A leucine on a helix of a bacterial HIT domain offers a binder two kinds of grip: a greasy side chain and a backbone open to hydrogen bonding. This domain is the target, and the site extends onto a second helix bearing small, greasy and charged residues.

The target sequence is: MACLGCRLANGREAIHTVYEDDFVTCLLDHDPFSEGHTLIIPKRHAVEQEELDDPLAKAVMEASQIVSRAIKLLYRPDGITICQNGGVFNELTHFHLHVVPRTAERPFSEFWSAARTNPQSQQLSRTREMLSSSIAAIIACQ

The starting design, a 70-residue minibinder of three helices, is: DDEVKRERAREAIEAYRRGDLEDAGRLGAIFKAMVKNYGLDPSRYLTEEEQEQLEYAADLMEEYLRRANR

Predicted complex (target, then binder):
């Protein structure tokens, strides 16, 4: 498959996966706004949000709830931003939902305009271990 | 990475010792999941007493999480 998003969602290029089920793969953003910034990517190809059928849209939202609870358990952020870039702003050309840990001292405008840190691969691996374990803890309590 | 696992176990026990049961429970629940995910032997990281302390705190947090989901 030629789409990078499809390859990421189906394990062909995914590196820092924190959660996976039959419908979605959740992996760390390689250019995160903050530690734990996660992407939820459906395994079926879709570009825009309205292309998600009901089962897939449900699976995406359910995964976002699991990831959000795990982020709160692990990081105790001031809040969570959930967003999706459509059209020309979707550089992956494959639907993906951002789940972003937030603190009050960093305004949301930095998400769109500030240069981001590109953490070392070792740091992303440690974040993956922590967040995947937090997700496992959340799932065990459902 | 064994260093991450050891650090997390120490942070959880330190929270317990200072009386912060919420933090001890949060970190304990995550460590407990890590033990299961990686097939760890908890005795490599915690004394028997520390394991009991962390399990108590984690159980409180897990009960809170289950009630929050009802």
């Amino acid at each position: 498959m030629a789409c990078l998003g499809c390859r990421l969602a189906n394990g062909r290029e995914a590196i820092h996966t924190v959660y996976e089920d039959d419908f979605v793969t959740c992996l760390l953003d390689h250019d995160p706004f903050s530690e734990g910034h996660t992407l939820i990517i459906p395994k079926r190809h879709a570009v825009e949000q309205e292309e998600l059928d009901d089962p897939l849209a449900k699976a995406v939202m359910e995964a976002s709830q699991i990831v959000s609870r795990a982020i709160k358990l692990l990081y105790r952020p001031d809040g969570i931003t959930i967003c999706q870039n459509g059209g020309v702003f979707n550089e992956l050309t494959h639907f993906h939902l951002h789940v972003v840990p937030r603190t009050a001292e960093r305004p949301f405008s930095e998400f769109w305009s500030a240069a981001r840190t590109n953490p070392q691969s070792q740091q992303l691996s440690r974040t993956r271990e922590m967040l995947s374990s937090s997700i496992a803890a959340i799932i065990a309590c459902q | 990475d064994d260093e991450v696992k050891r650090e997390r176990a120490r942070e959880a026990i330190e929270a317990y010792r200072r009386g912060d049961l919420e933090d001890a429970g949060r970190l304990g629940a995550i460590f407990k999941a890590m033990v299961k995910n990686y097939g760890l032997d908890p005795s490599r990281y915690l004394t028997e007493e520390e394991q009991e302390q962390l399990e108590y705190a984690a159980d409180l947090m897990e009960e809170y999480l289950r009630r929050a989901n009802r």

All structures here are predicted, and every effect on binding is computed from them rather than measured. Each candidate is compared with the working design, the best so far, which at first is the starting one.

Binder Arg26 hydrogen-bonds to the backbone of target Leu73 and Leu74 and lies against Leu73 and Arg76, while binder Met34 rests on target Ser133. What does R26K/M34E do? Predicted affinity falls steeply, and no reliable binding arrangement emerges. Lysine keeps the charge but may be unable to reproduce arginine's hydrogen bonds, and glutamate puts a charge where a nonpolar chain sat.

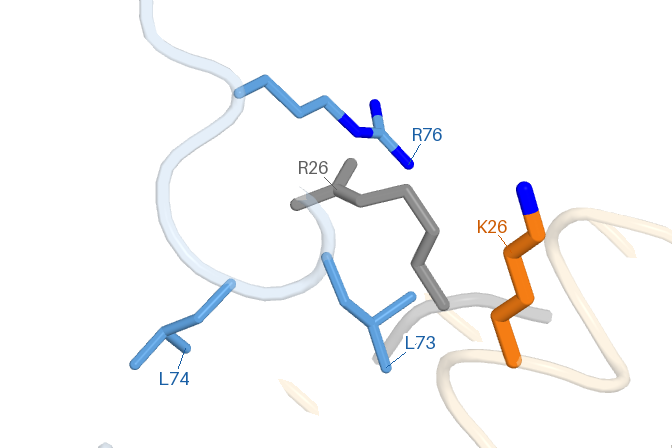
R26K is shown by target Leu73, Leu74 and Arg76, with the old side chain gray, the new one orange and target residues blue. Here and below, any dashes link polar atoms that lie close in one sampled model; only those that persist from model to model count as bonds in the text.

At the binder's tip, Asp1 forms a salt bridge with target Arg126 and a backbone hydrogen bond to Glu129. Binder Ile30 nestles among target Leu73, Leu74, Ser133 and Ser134. How does D1K/I30Q fare? The calculation strongly disfavors it and cannot place the binder with confidence. Lysine may repel Arg126, and polar glutamine probably suits the leucines poorly.

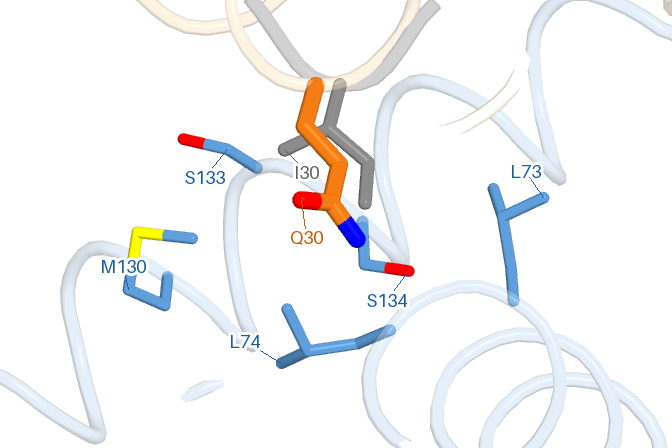
I30Q, overlaid on the working design's pose, is shown with target Leu73, Leu74, Met130, Ser133 and Ser134.

Binder Arg26 sits near the like charge of target Arg76, and binder Glu62, on the third helix, touches target Cys141. What follows from R26E/E62F? A large fall in predicted affinity, with no dependable pose. Glutamate might complement Arg76, but it cannot donate hydrogen bonds to the leucine backbone, which may matter more.

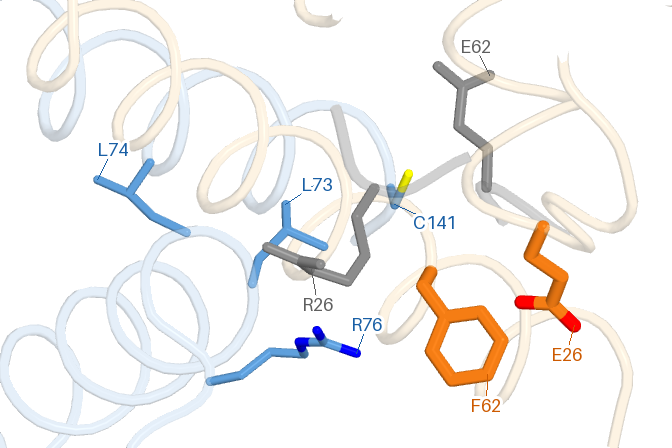
R26E/E62F, superimposed on the working design's pose, appears with target Leu73, Leu74, Arg76 and Cys141.

Binder Ala33 meets target Ala136 and Ala137, and binder Arg66 leans on Cys141. Which way does A33G/R66F move the prediction? Predicted affinity drops sharply. Phe66 reaches target Leu73, Ile138 and Cys141, and binder Asn37 gains a hydrogen bond to the backbone of target Ser132, but Gly33 only grazes the surface. Losing alanine's snug, helix-stabilizing methyl group may outweigh those gains.

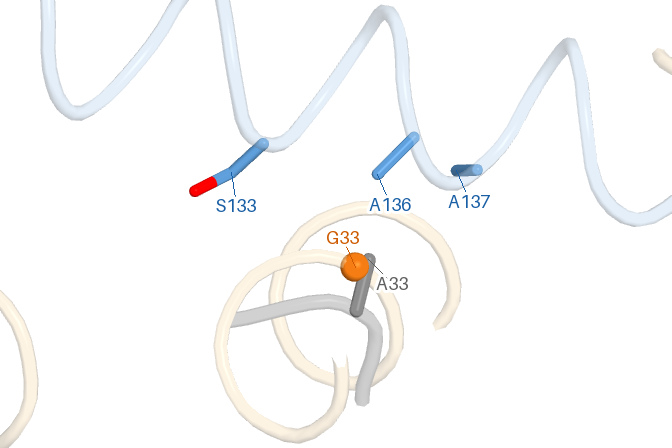
A33G is shown opposite target Ser133, Ala136 and Ala137.

Binder Glu3 only brushes target Arg126, whereas binder Arg26 holds the leucine backbone. What about E3S/R26K? It is heavily disfavored by the calculation, and its placement is uncertain. Since Glu3 makes so little contact, the lysine is the likelier cause.

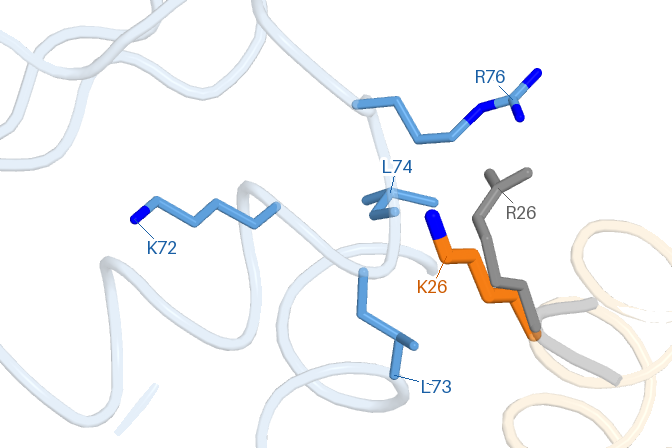
R26K, laid over the working design's pose, is drawn with target Lys72, Leu73, Leu74 and Arg76.

D1A/R26F removes the binder's partner for target Arg126 and puts a ring where arginine lay against target Leu73. How does this candidate compare? Predicted affinity falls a long way, and no convincing complex forms. Neither new side chain can make the polar bonds of the old, a plausible explanation.

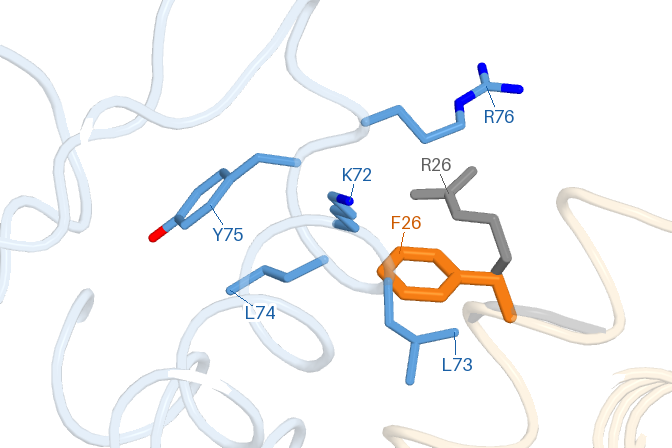
R26F, overlaid on the working design's pose, appears with target Lys72, Leu73, Leu74, Tyr75 and Arg76.

Binder Tyr38 rests on target Glu129, while binder Asn69 hardly reaches target Arg69, Cys141 and Gln142. What comes of Y38F/N69M? The calculation favors it, and it becomes the working design. Phe38 keeps the Glu129 contact without a hydroxyl, and Met69 settles against the residues that asparagine skimmed. Methionine's longer, flexible chain probably helps, though the replacements are not tested separately.

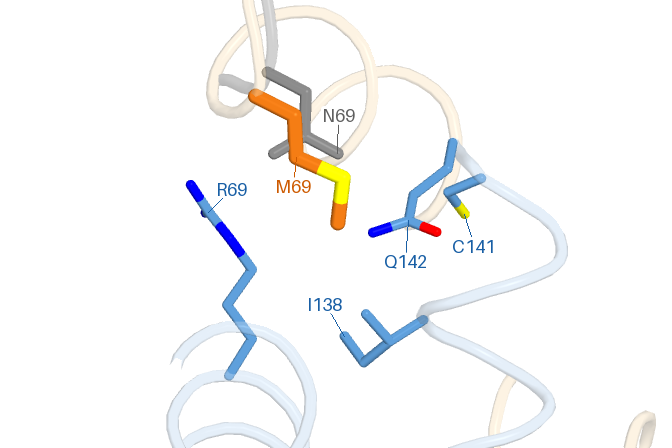
N69M is shown with target Arg69, Ile138, Cys141 and Gln142.

Binder Asp23 forms a salt bridge with target Arg76, and binder Ala29 makes faint contact with target Ala137. Where does D23S/A29E lead? To a steep fall in predicted affinity and no trustworthy pose. Serine gives up the charge pairing, and glutamate may be stranded against a nonpolar surface.

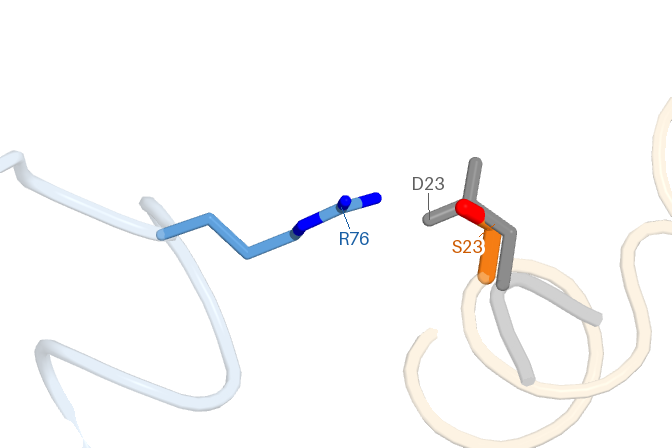
D23S, superimposed on the working design's pose, is drawn with target Arg76.

Binder Glu62 touches target Cys141, as does binder Met69, which also lies on target Arg69 and Gln142. What is the effect of E62K/M69L? This candidate is strongly disfavored by the calculation. Both new residues still meet Cys141, but Leu69 misses Gln142, and binder Met61 leaves target Leu73. Leucine's shorter reach or the charge reversal could contribute, but these modest changes hardly explain so large a fall.

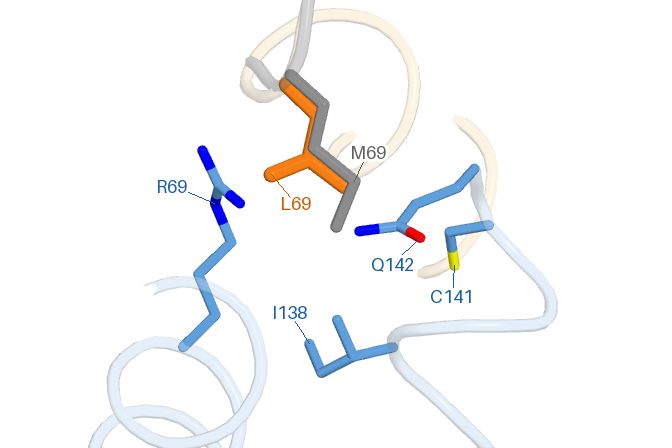
M69L is shown with target Arg69, Ile138, Cys141 and Gln142.

Binder Arg8, on the first helix, lies against target Met130, and binder Arg26 still bonds to the leucine backbone. How does R8Y/R26E turn out? Predicted affinity plunges, leaving the binder without a clear position. The lost backbone bonds are again a likely cause, so little can be concluded about tyrosine.

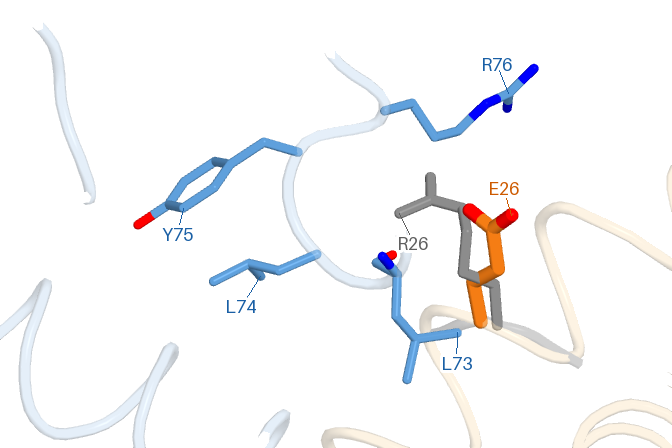
R26E, laid over the working design's pose, appears with target Leu73, Leu74, Tyr75 and Arg76.

Binder Lys5 makes a salt bridge with target Glu129, and binder Ala29 remains barely within reach of target Ala137. What happens with K5F/A29V? Predicted affinity rises, and this candidate takes over as the working design. Phe5 lies against Glu129, Val29 spans target Leu73 and Ala137, and binder Asp1 draws closer to target Arg126. Better nonpolar packing seems to repay both the lost salt bridge and the contacts that binder Ala33 and Met61 give up with target Ala136 and Leu73, respectively.

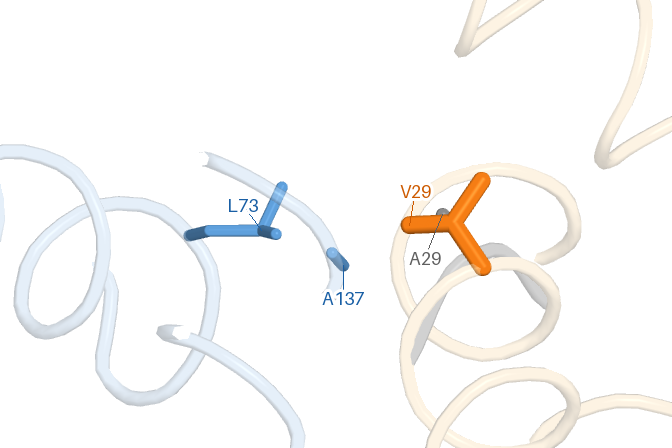
A29V is shown with target Leu73 and Ala137.

D1H/R26Y puts polar rings in place of the binder residues that bond to target Arg126 and Glu129 and to the leucine backbone. What does the calculation make of them? It disfavors them by a wide margin. Tyr26 still lies on target Leu73 and Arg76 but lacks the backbone bonds, and His1 scarcely meets Glu129. The binder shifts, pulling Phe5 off target Glu129, and Val29 and Ala33 off target Ala137, which suggests that the original polar bonds hold it in register.

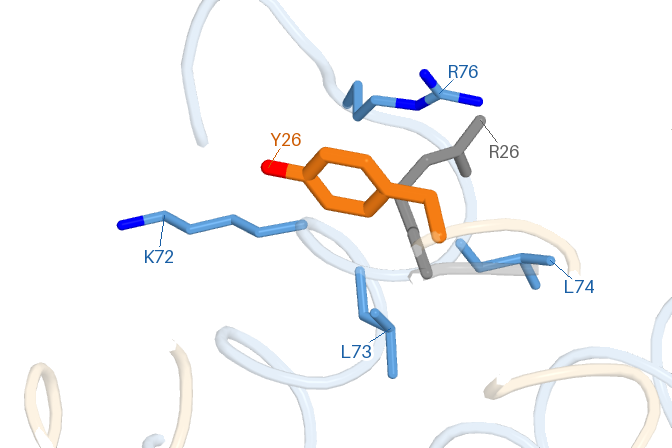
R26Y is shown with target Lys72, Leu73, Leu74 and Arg76.

Binder Asn37 skims target Ser132, Ser133 and Ala136, while binder Gln53 has no lasting contact with the target. What does N37V/Q53N bring? Predicted affinity is essentially unchanged, so the working design stays. Val37 only brushes Ala136, and Asn53 remains unengaged. Binder Ala33 regains Ala136 while packing on target Arg126 and Met130 loosens. Both replaced positions appear peripheral.

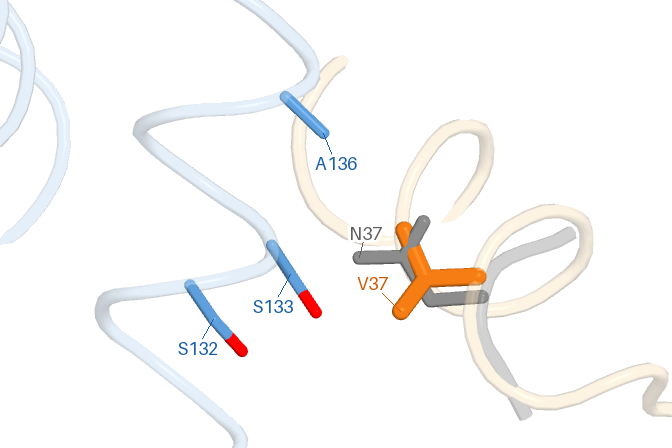
N37V is shown with target Ser132, Ser133 and Ala136.

Binder Asp1 pairs with target Arg126, and binder Ala33 now sits on target Ser133 and Ala137. How is D1Y/A33S judged? Predicted affinity falls substantially. Tyr1 rests on target Glu129 but makes no salt bridge, and Ser33 hydrogen-bonds to the Ser133 backbone while leaving Ala137. Binder Phe5, Val29 and Met34 also lose contacts, so the new bond may come at the expense of the surrounding fit.

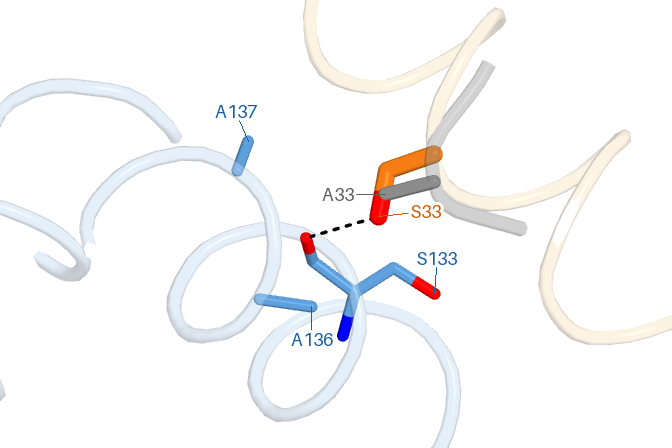
A33S is shown with target Ser133, Ala136 and Ala137.

Binder Asn37 lightly touches the target around Ser133, and neighboring Phe38 lies on target Glu129. What results from N37D/F38H? The calculation disfavors it strongly. His38 adds a hydrogen bond to Glu129 and Asp37 barely meets target Ala136, but binder Asp1 loses its hold on both Arg126 and Glu129. That loss may be the cost, although the added negative charge near Glu129 could also matter.

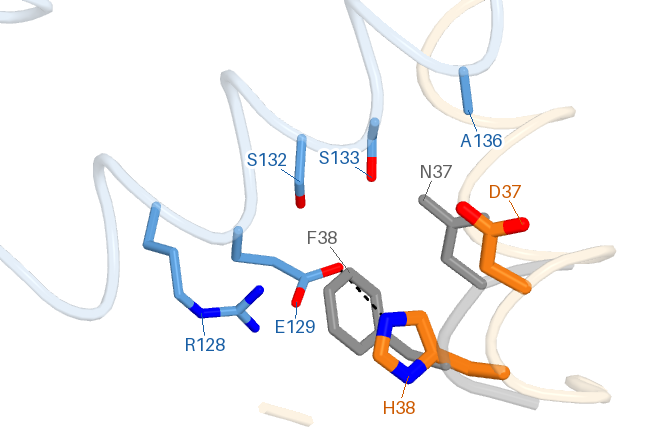
N37D/F38H is shown with target Arg128, Glu129, Ser132, Ser133 and Ala136.

Binder Phe5 covers target Glu129, and binder Arg26 grips the backbone of target Leu73 and Leu74. How does F5L/R26K do? Down goes predicted affinity, by a large amount, and no credible pose is found. Lysine at 26 has now accompanied this result with three different partner replacements, making it a stronger suspect than the leucine.

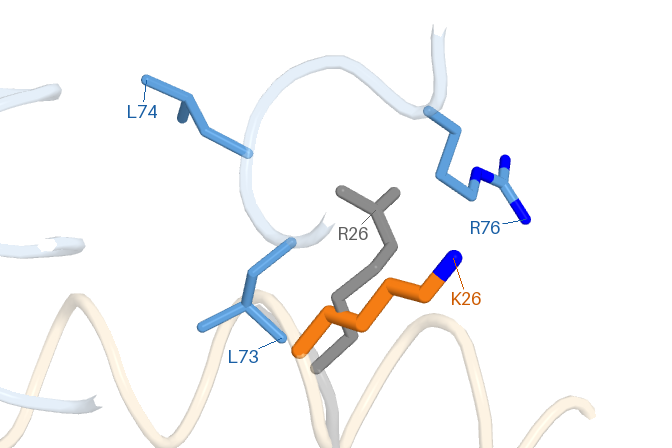
R26K, overlaid on the working design's pose, is drawn with target Leu73, Leu74 and Arg76.

The best design overall carries K5F/A29V/Y38F/N69M. Its modelled interface is confident, and its predicted affinity is far above that of the starting design.

Its sequence is: DDEVFRERAREAIEAYRRGDLEDAGRLGVIFKAMVKNFGLDPSRYLTEEEQEQLEYAADLMEEYLRRAMR

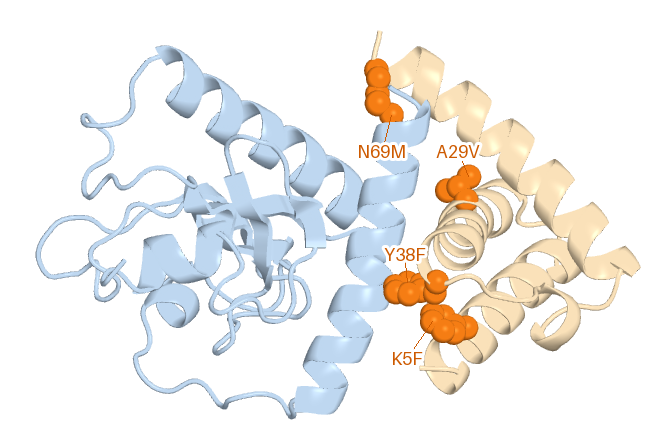
The final complex has the target in pale blue, the binder in pale orange and the side chains that differ from the start as orange spheres.

Because the replacements came in pairs, lessons about single positions are inferences. Most consistently, the predictions favor arginine at binder position 26, bonded to the backbone of target Leu73 and Leu74, and aspartate at position 1, paired with target Arg126. They also support keeping Asp23 opposite target Arg76, on thinner evidence.

Around these anchors, the predictions favor nonpolar side chains of fitting size. Binder Val29 and Ile30 cover target Leu73, and Ala33 fits against target Ser133 and Ala137. Binder Phe5 and Phe38 lie on target Glu129, Val4 and Met34 cover target Met130, and Met69 reaches target Arg69 and Cys141. Binder positions 37 and 53 appear to allow some variation.

The changes to avoid, on these calculations, are substitutes for Arg26 (even lysine), loss of the acid at position 1, polar or charged residues at 29, 30 and 34, and glycine or serine at 33. An added hydrogen bond does not appear to be worth disturbing those anchors or the packing between them.